# Tuning a minibinder against an SCP domain-containing protein

The binder covered a surface of an SCP domain-containing protein where nonpolar side chains from strands, helices and loops meet, bordered by polar and acidic residues. Both the structures and the binding outcomes described here were computed, and none was checked by experiment.

Target sequence: MNAERGKAGCQALTLNPTLTKAAQAHSEDMAAHQNMSHTGSDGSSPGDRITRAGYTWSSYGENVAYGYGTAEQVMAAWMSSPGHRANILNCGFQEIGVGLAQPGSYWTQDFGTAR

Starting binder, 72 residues: MPRERALPKPRRGYYNLLVFDEDGRLVIAAVEKDEEPMERLARFFRREFGVRVERVDYETYRRALAEAEARQ

A model of the two together, with the target as the first chain:
């Protein structure tokens, strides 16, 4: 992912513990309900979850996927999808969190720019 | 800037993961019941971010948390 950002002229994303906490919780929520969605089972948006985890964002984005067994597979899927690729290649994002939960291999990327 | 201060407490019988950036700073600490998704996440972190990821026992995790908190 940071290799693709470099090709686009973007700064590398830094792995962030607060965004990772939010992403992991959302992956667990999706796996518990077997439902891939940007809306949490409690009605929360990605921004709500990121704020709840303690990240003060000026912008955010989220990619979700399910059913991919490896990092290579899920990255290929996201890069082949224009909407998901747009988040990965958004030069305005600075930080990222990633979560994965079973059953069903529910992945979450939460992107952020700190205020 | 947002900063996470409450790191997960270690639990016996669970899998403990520590993630360090290239400066050796602890950036992620995780305690998980299920080994398999934790190992896949560790691989994602290593591959996509070049971070050092270590699966550690309970005592090593506990000491690493204490050391990281003392640096702050």
């Amino acid at each position: 992912m940071n290799a693709e950002r470099g090709k686009a002229g973007c700064q590398a994303l830094t792995l962030n513990p607060t965004l990772t906490k939010a992403a992991q919780a959302h992956s667990e929520d999706m796996a518990a309900h077997q439902n891939m969605s940007h809306t949490g089972s409690d009605g929360s948006s990605p921004g709500d979850r990121i704020t709840r985890a303690g990240y003060t964002w000026s912008s955010y984005g989220e990619n979700v996927a399910y059913g991919y067994g490896t990092a290579e597979q899920v990255m290929a899927a996201w890069m082949s999808s224009p909407g998901h690729r747009a988040n990965i290649l958004n030069c305005g994002f600075q930080e990222i969190g990633v979560g994965l939960a079973q059953p069903g291999s529910y992945w979450t990327q939460d992107f952020g720019t700190a205020r | 800037m947002p900063r996470e201060r409450a790191l997960p407490k270690p639990r016996r019988g669970y899998y403990n993961l520590l993630v360090f950036d290239e400066d050796g700073r602890l950036v992620i600490a995780a305690v998980e019941k299920d080994e398999e998704p934790m190992e896949r996440l560790a691989r994602f972190f290593r591959r996509e971010f070049g971070v050092r990821v270590e699966r550690v026992d309970y005592e090593t995790y506990r000491r690493a948390l204490a050391e990281a908190e003392a640096r702050q």

The binder's first helix lay across the target's strands, and its second strand ran beside a neighbouring target helix. Each trial was made from, and compared with, the best design so far. All mutations were in the binder.

## Trial 1: F44R

F44R ranked worse. In the binder's first helix, F44 had nestled among target M1, A71, V74, M75, W78, V98 and W107. The arginine variant could not be placed reliably, probably because burying a charge in such a nonpolar pocket is costly.

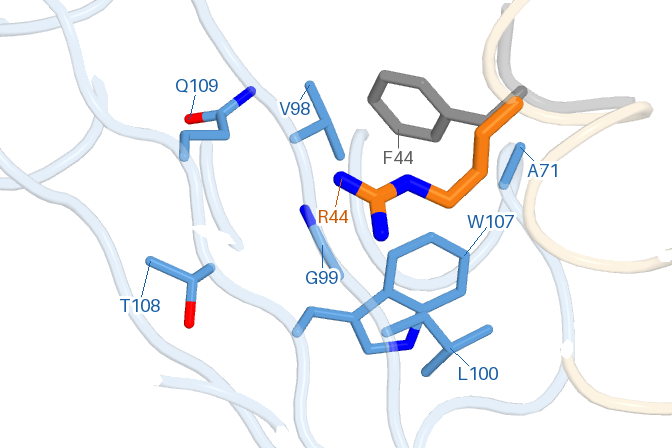
F44R overlaid on the earlier pose, with the old side chain gray, the new one orange and target residues, including A71, V98 and W107, blue. Only one of the repeated predictions is pictured each time, with dashes for its possible hydrogen bonds; the description keeps to bonds found in a majority of the models.

## Trial 2: R47Y

Predicted affinity decreased with R47Y. One helical turn beyond position 44, binder R47 had rested against target E72 and formed a salt bridge with it. Tyrosine cannot supply that positive charge, a plausible cause, although there was no dependable model to inspect.

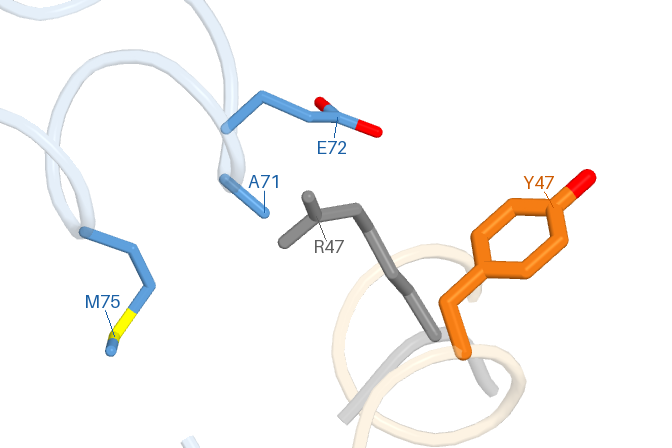
R47Y beside target A71, E72 and M75.

## Trial 3: R47F

R47F also weakened predicted binding and left the binder's placement uncertain. With or without a hydroxyl, an aromatic ring appeared to be a poorer partner than arginine for the target's acidic E72.

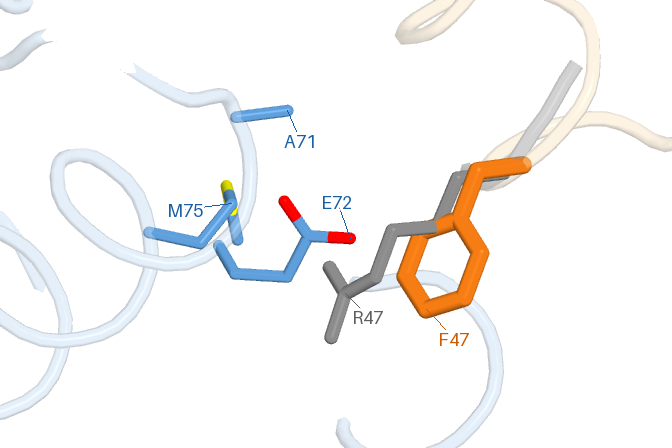
R47F beside target A71, E72 and M75.

## Trial 4: E32L+P37I

E32L+P37I ranked better and was carried forward. On the binder's second strand, E32 had sat near the like charge of target E28, whereas leucine packed against target Q24. In the first helix, isoleucine kept proline's contacts with target L100 and Q102 and added A101.

Less repulsion and fuller packing may have outweighed the loss of binder E36's hydrogen bond to target Q102 and binder F44's contact with target M1. Neither mutation was tested alone.

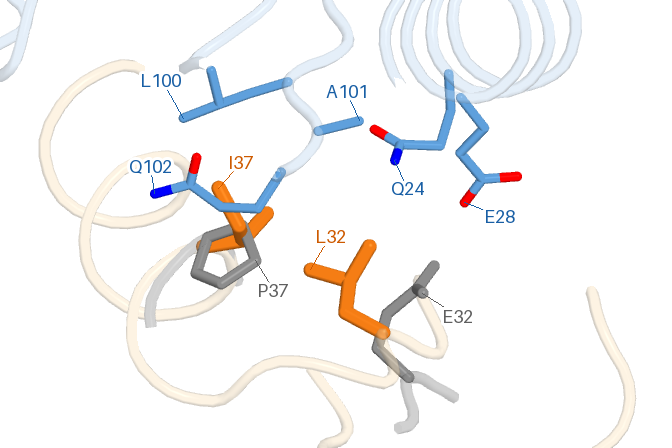
E32L+P37I with target Q24, E28, L100, A101 and Q102.

## Trial 5: F44L+R47V

With F44L+R47V, predicted binding was weaker. Leucine still reached target A71, V98 and W107, but no longer V74, M75 or W78. Valine only grazed target E72, and the salt bridge was gone. Either loss could have accounted for the result.

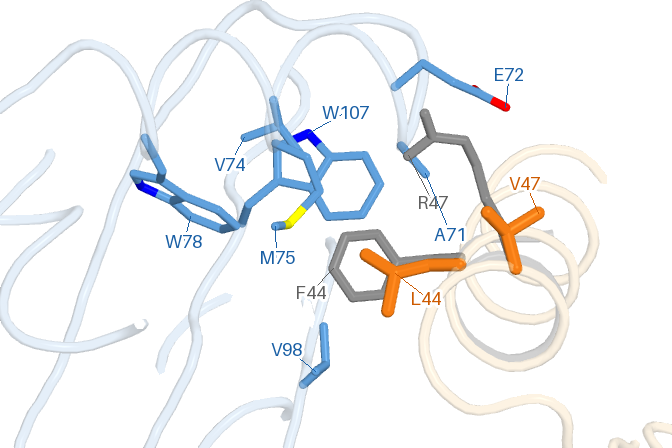
F44L+R47V with target residues including E72, V74, M75 and W78.

## Trial 6: I37L

I37L lowered predicted affinity. Leucine stayed against target L100 and A101 but lost Q102, while binder L32 and F49 came away from target Q24 and N2, respectively. The two side chains are isomers, so shape probably mattered more than hydrophobicity here.

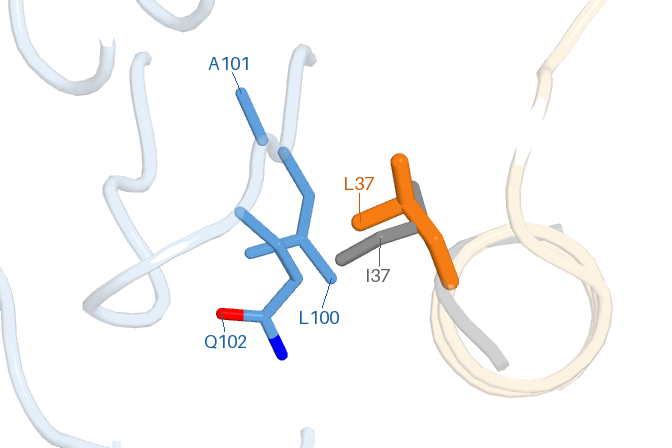
I37L beside target L100, A101 and Q102.

## Trial 7: E4N+F44V

The E4N+F44V variant ranked far worse and yielded no trustworthy complex. E4, in a binder loop, had hardly met target T18, while F44 had filled the pocket lined by target M75, W78 and W107. Valine's short reach was the likelier cause, though the mutations were not separated.

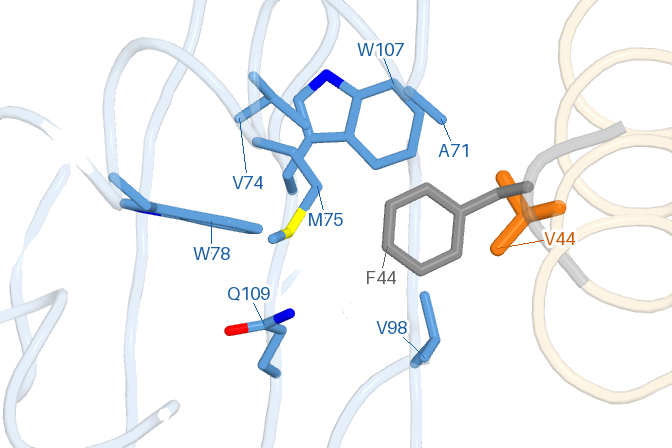
F44V among target residues including V74, M75, W78, V98 and W107.

## Trial 8: L41A+F45Y

Predicted binding was much weaker after L41A+F45Y. In the binder's first helix, L41 had covered target V98, G99 and L100, and F45 had leaned on target L15 and V98. Alanine removes packing surface, and tyrosine brings a hydroxyl into nonpolar surroundings. Both may have hurt, but the variant's pose was too uncertain to tell.

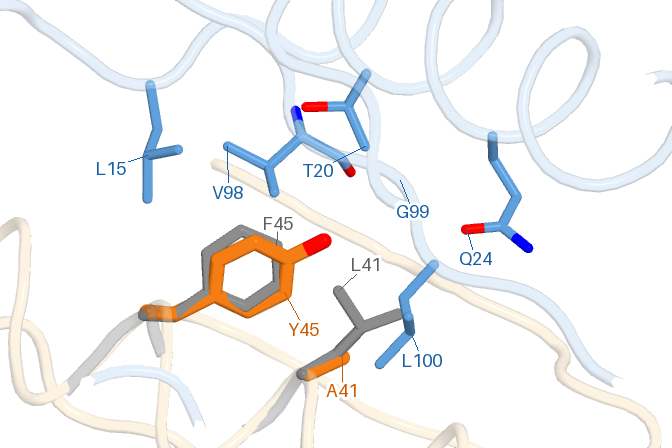
L41A+F45Y overlaid on the earlier pose, near target L15, V98, G99 and L100.

## Trial 9: I28L

I28L increased predicted affinity and was kept. On the binder's second strand, isoleucine had touched target L15, N16, P17 and T20, while leucine touched only P17 and T20 in this model. The contacts did not explain the gain.

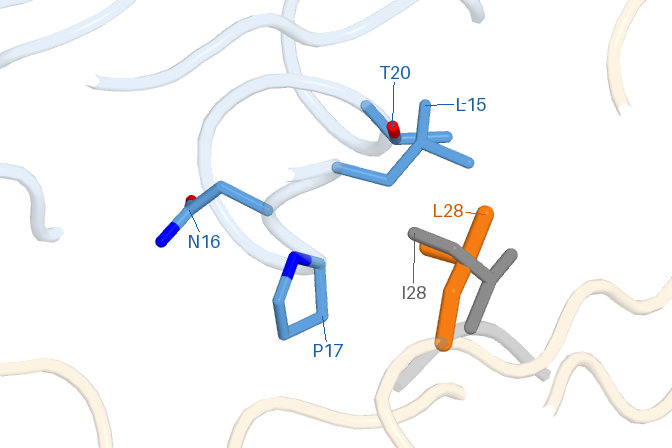
I28L beside target L15, N16, P17 and T20.

## Trial 10: R40L

R40L strengthened predicted binding and joined the best design so far. From the binder's first helix, arginine had hydrogen-bonded to target S105 and the backbone of target Y68 and G69. Leucine gave up those bonds, kept the packing against target G69 and L100, and added T70 and W107. Arginine's hydrogen bonds may not have repaid the cost of stripping water from its charge.

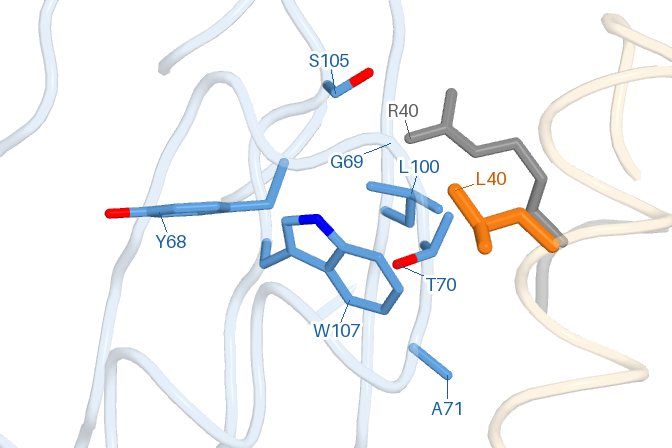
R40L with target residues including Y68, G69, T70, L100, S105 and W107.

## Trial 11: F44L

On its own, F44L ranked far worse. Leucine again fell short of target V74, M75 and W78, and binder L40 lost target T70 and W107. New packing by binder L41 against target V98 and G99 did not compensate. The pocket seemed to need the size and shape of phenylalanine as well as its nonpolar character.

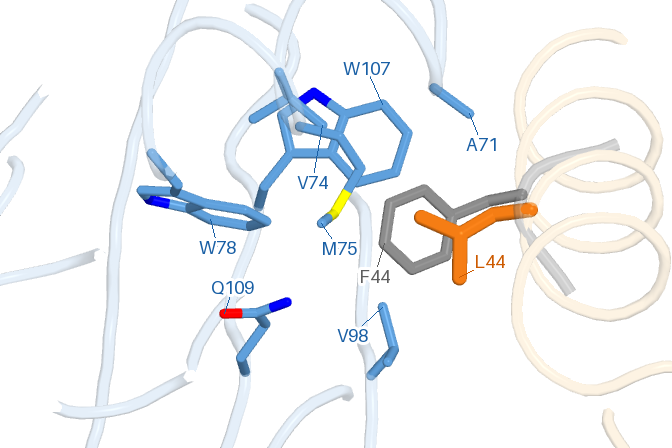
F44L among target residues including V74, M75, W78 and W107.

## Trial 12: L28S+L41A

Predicted affinity decreased sharply with L28S+L41A. Binder L28 had contacted target L15, P17 and T20 in the best design so far, and binder L41 had contacted target L100. Serine and alanine merely brushed those residues. The drop probably reflected thinner nonpolar packing, with each mutation's share unknown.

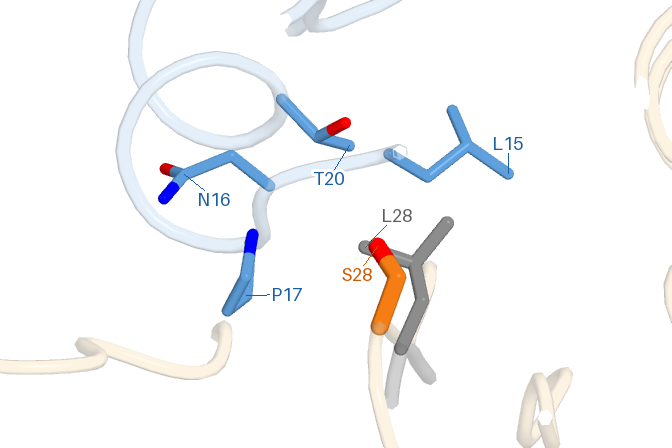
L28S beside target L15, N16, P17 and T20.

## Trial 13: E36H+F49L

E36H+F49L made predicted binding far weaker. Early in the binder's first helix, position 36 made only glancing contact with target Q102, before and after. At the other end, leucine retained F49's contacts with target L15 and I96 but lost M1. The missing ring may have mattered, although contacts also changed elsewhere and an effect of histidine could not be excluded.

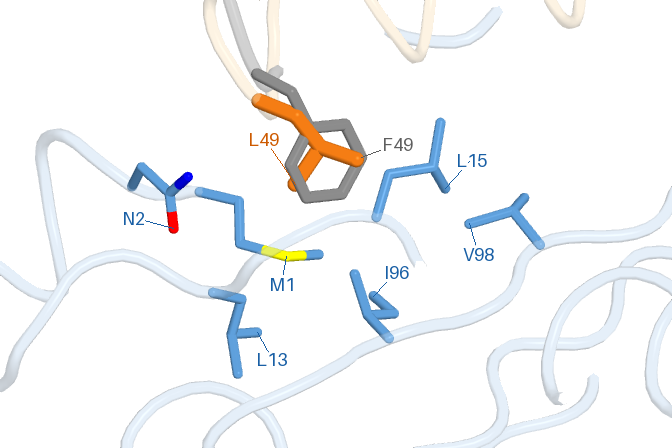
F49L with target residues including M1, L15 and I96.

## Trial 14: E48Q+F49I

E48Q+F49I ranked much worse, with no reliable binding arrangement. Binder E48 had hydrogen-bonded to the backbone of target M1 and N2 and lain against M1 and M75, while binder F49 had covered target M1, L15 and I96. Removing the charge, or replacing the ring with a beta-branched side chain, may have loosened this end of the helix.

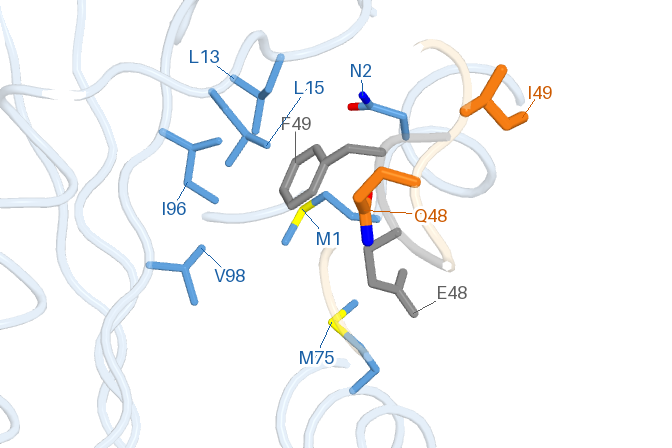
E48Q+F49I overlaid on the earlier pose, near target M1, N2, L15, M75 and I96.

## Trial 15: I37S+E69A

Predicted affinity increased with I37S+E69A, and both mutations were retained. Serine remained against target L100 and traded packing on A101 and Q102 for a hydrogen bond to the Q102 backbone. Position 69, in the binder's second helix, had no persistent target contact in either form.

Elsewhere, binder R5, V27 and L32 gained contacts with target K21, L15 and Q24, respectively, while binder L7 and L40 lost some packing. Serine's hydrogen bond plausibly helped, but no variant isolated it.

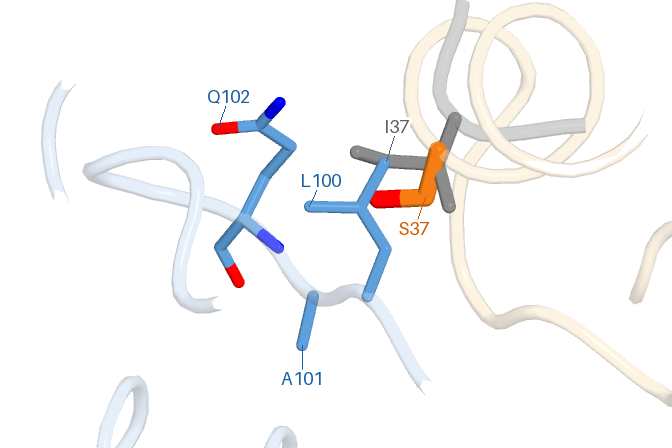
I37S beside target L100, A101 and Q102.

## Trial 16: E48K

E48K greatly weakened predicted binding. Glutamate had hydrogen-bonded to the backbone of target M1 and packed against M1 and M75. With lysine, the binder shifted: the new side chain only skimmed target Q24 and L100, and binder R47 lost its packing against target E72. Reversing the charge probably unsettled the fit near the target's N-terminus.

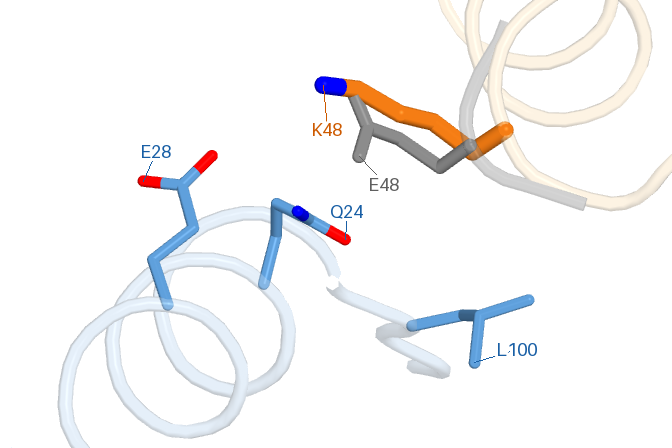
E48K with the old binder overlaid on the new pose, near target Q24, E28 and L100.

## Final design: I28L+E32L+P37S+R40L+E69A

The overall best design came from trial 15. It ranked far better than the starting binder, and its interface was predicted with confidence.

Final binder: MPRERALPKPRRGYYNLLVFDEDGRLVLAAVLKDEESMELLARFFRREFGVRVERVDYETYRRALAEAAARQ

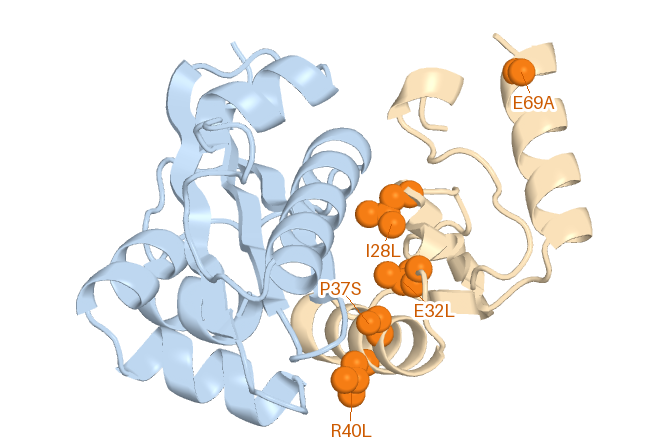
The whole final complex, with the target pale blue, the binder pale orange and side chains that differ from the start as orange spheres.

## What this target wants from a binder

The predictions favored a nonpolar helix face built around binder F44, whose ring reached target V74, M75 and W78. Binder L41, F45 and F49 extended that face, though they were changed only in paired mutations. Leucine was preferred to arginine at binder position 40 and to isoleucine at 28.

At the rim, the models favored binder R47 opposite target E72, and binder E48 beside target M1. With less certainty, they supported an uncharged leucine at binder position 32, near target Q24 and E28, and a residue at 37 that engaged target Q102, as serine did by hydrogen bonding.

By the same predictions, the binder changes to avoid were a charged or smaller side chain at 44, an aromatic ring in place of the salt bridge at 47, leucine at 37, lysine at 48, and combinations that trimmed the nonpolar side chains at 28, 41 or 49.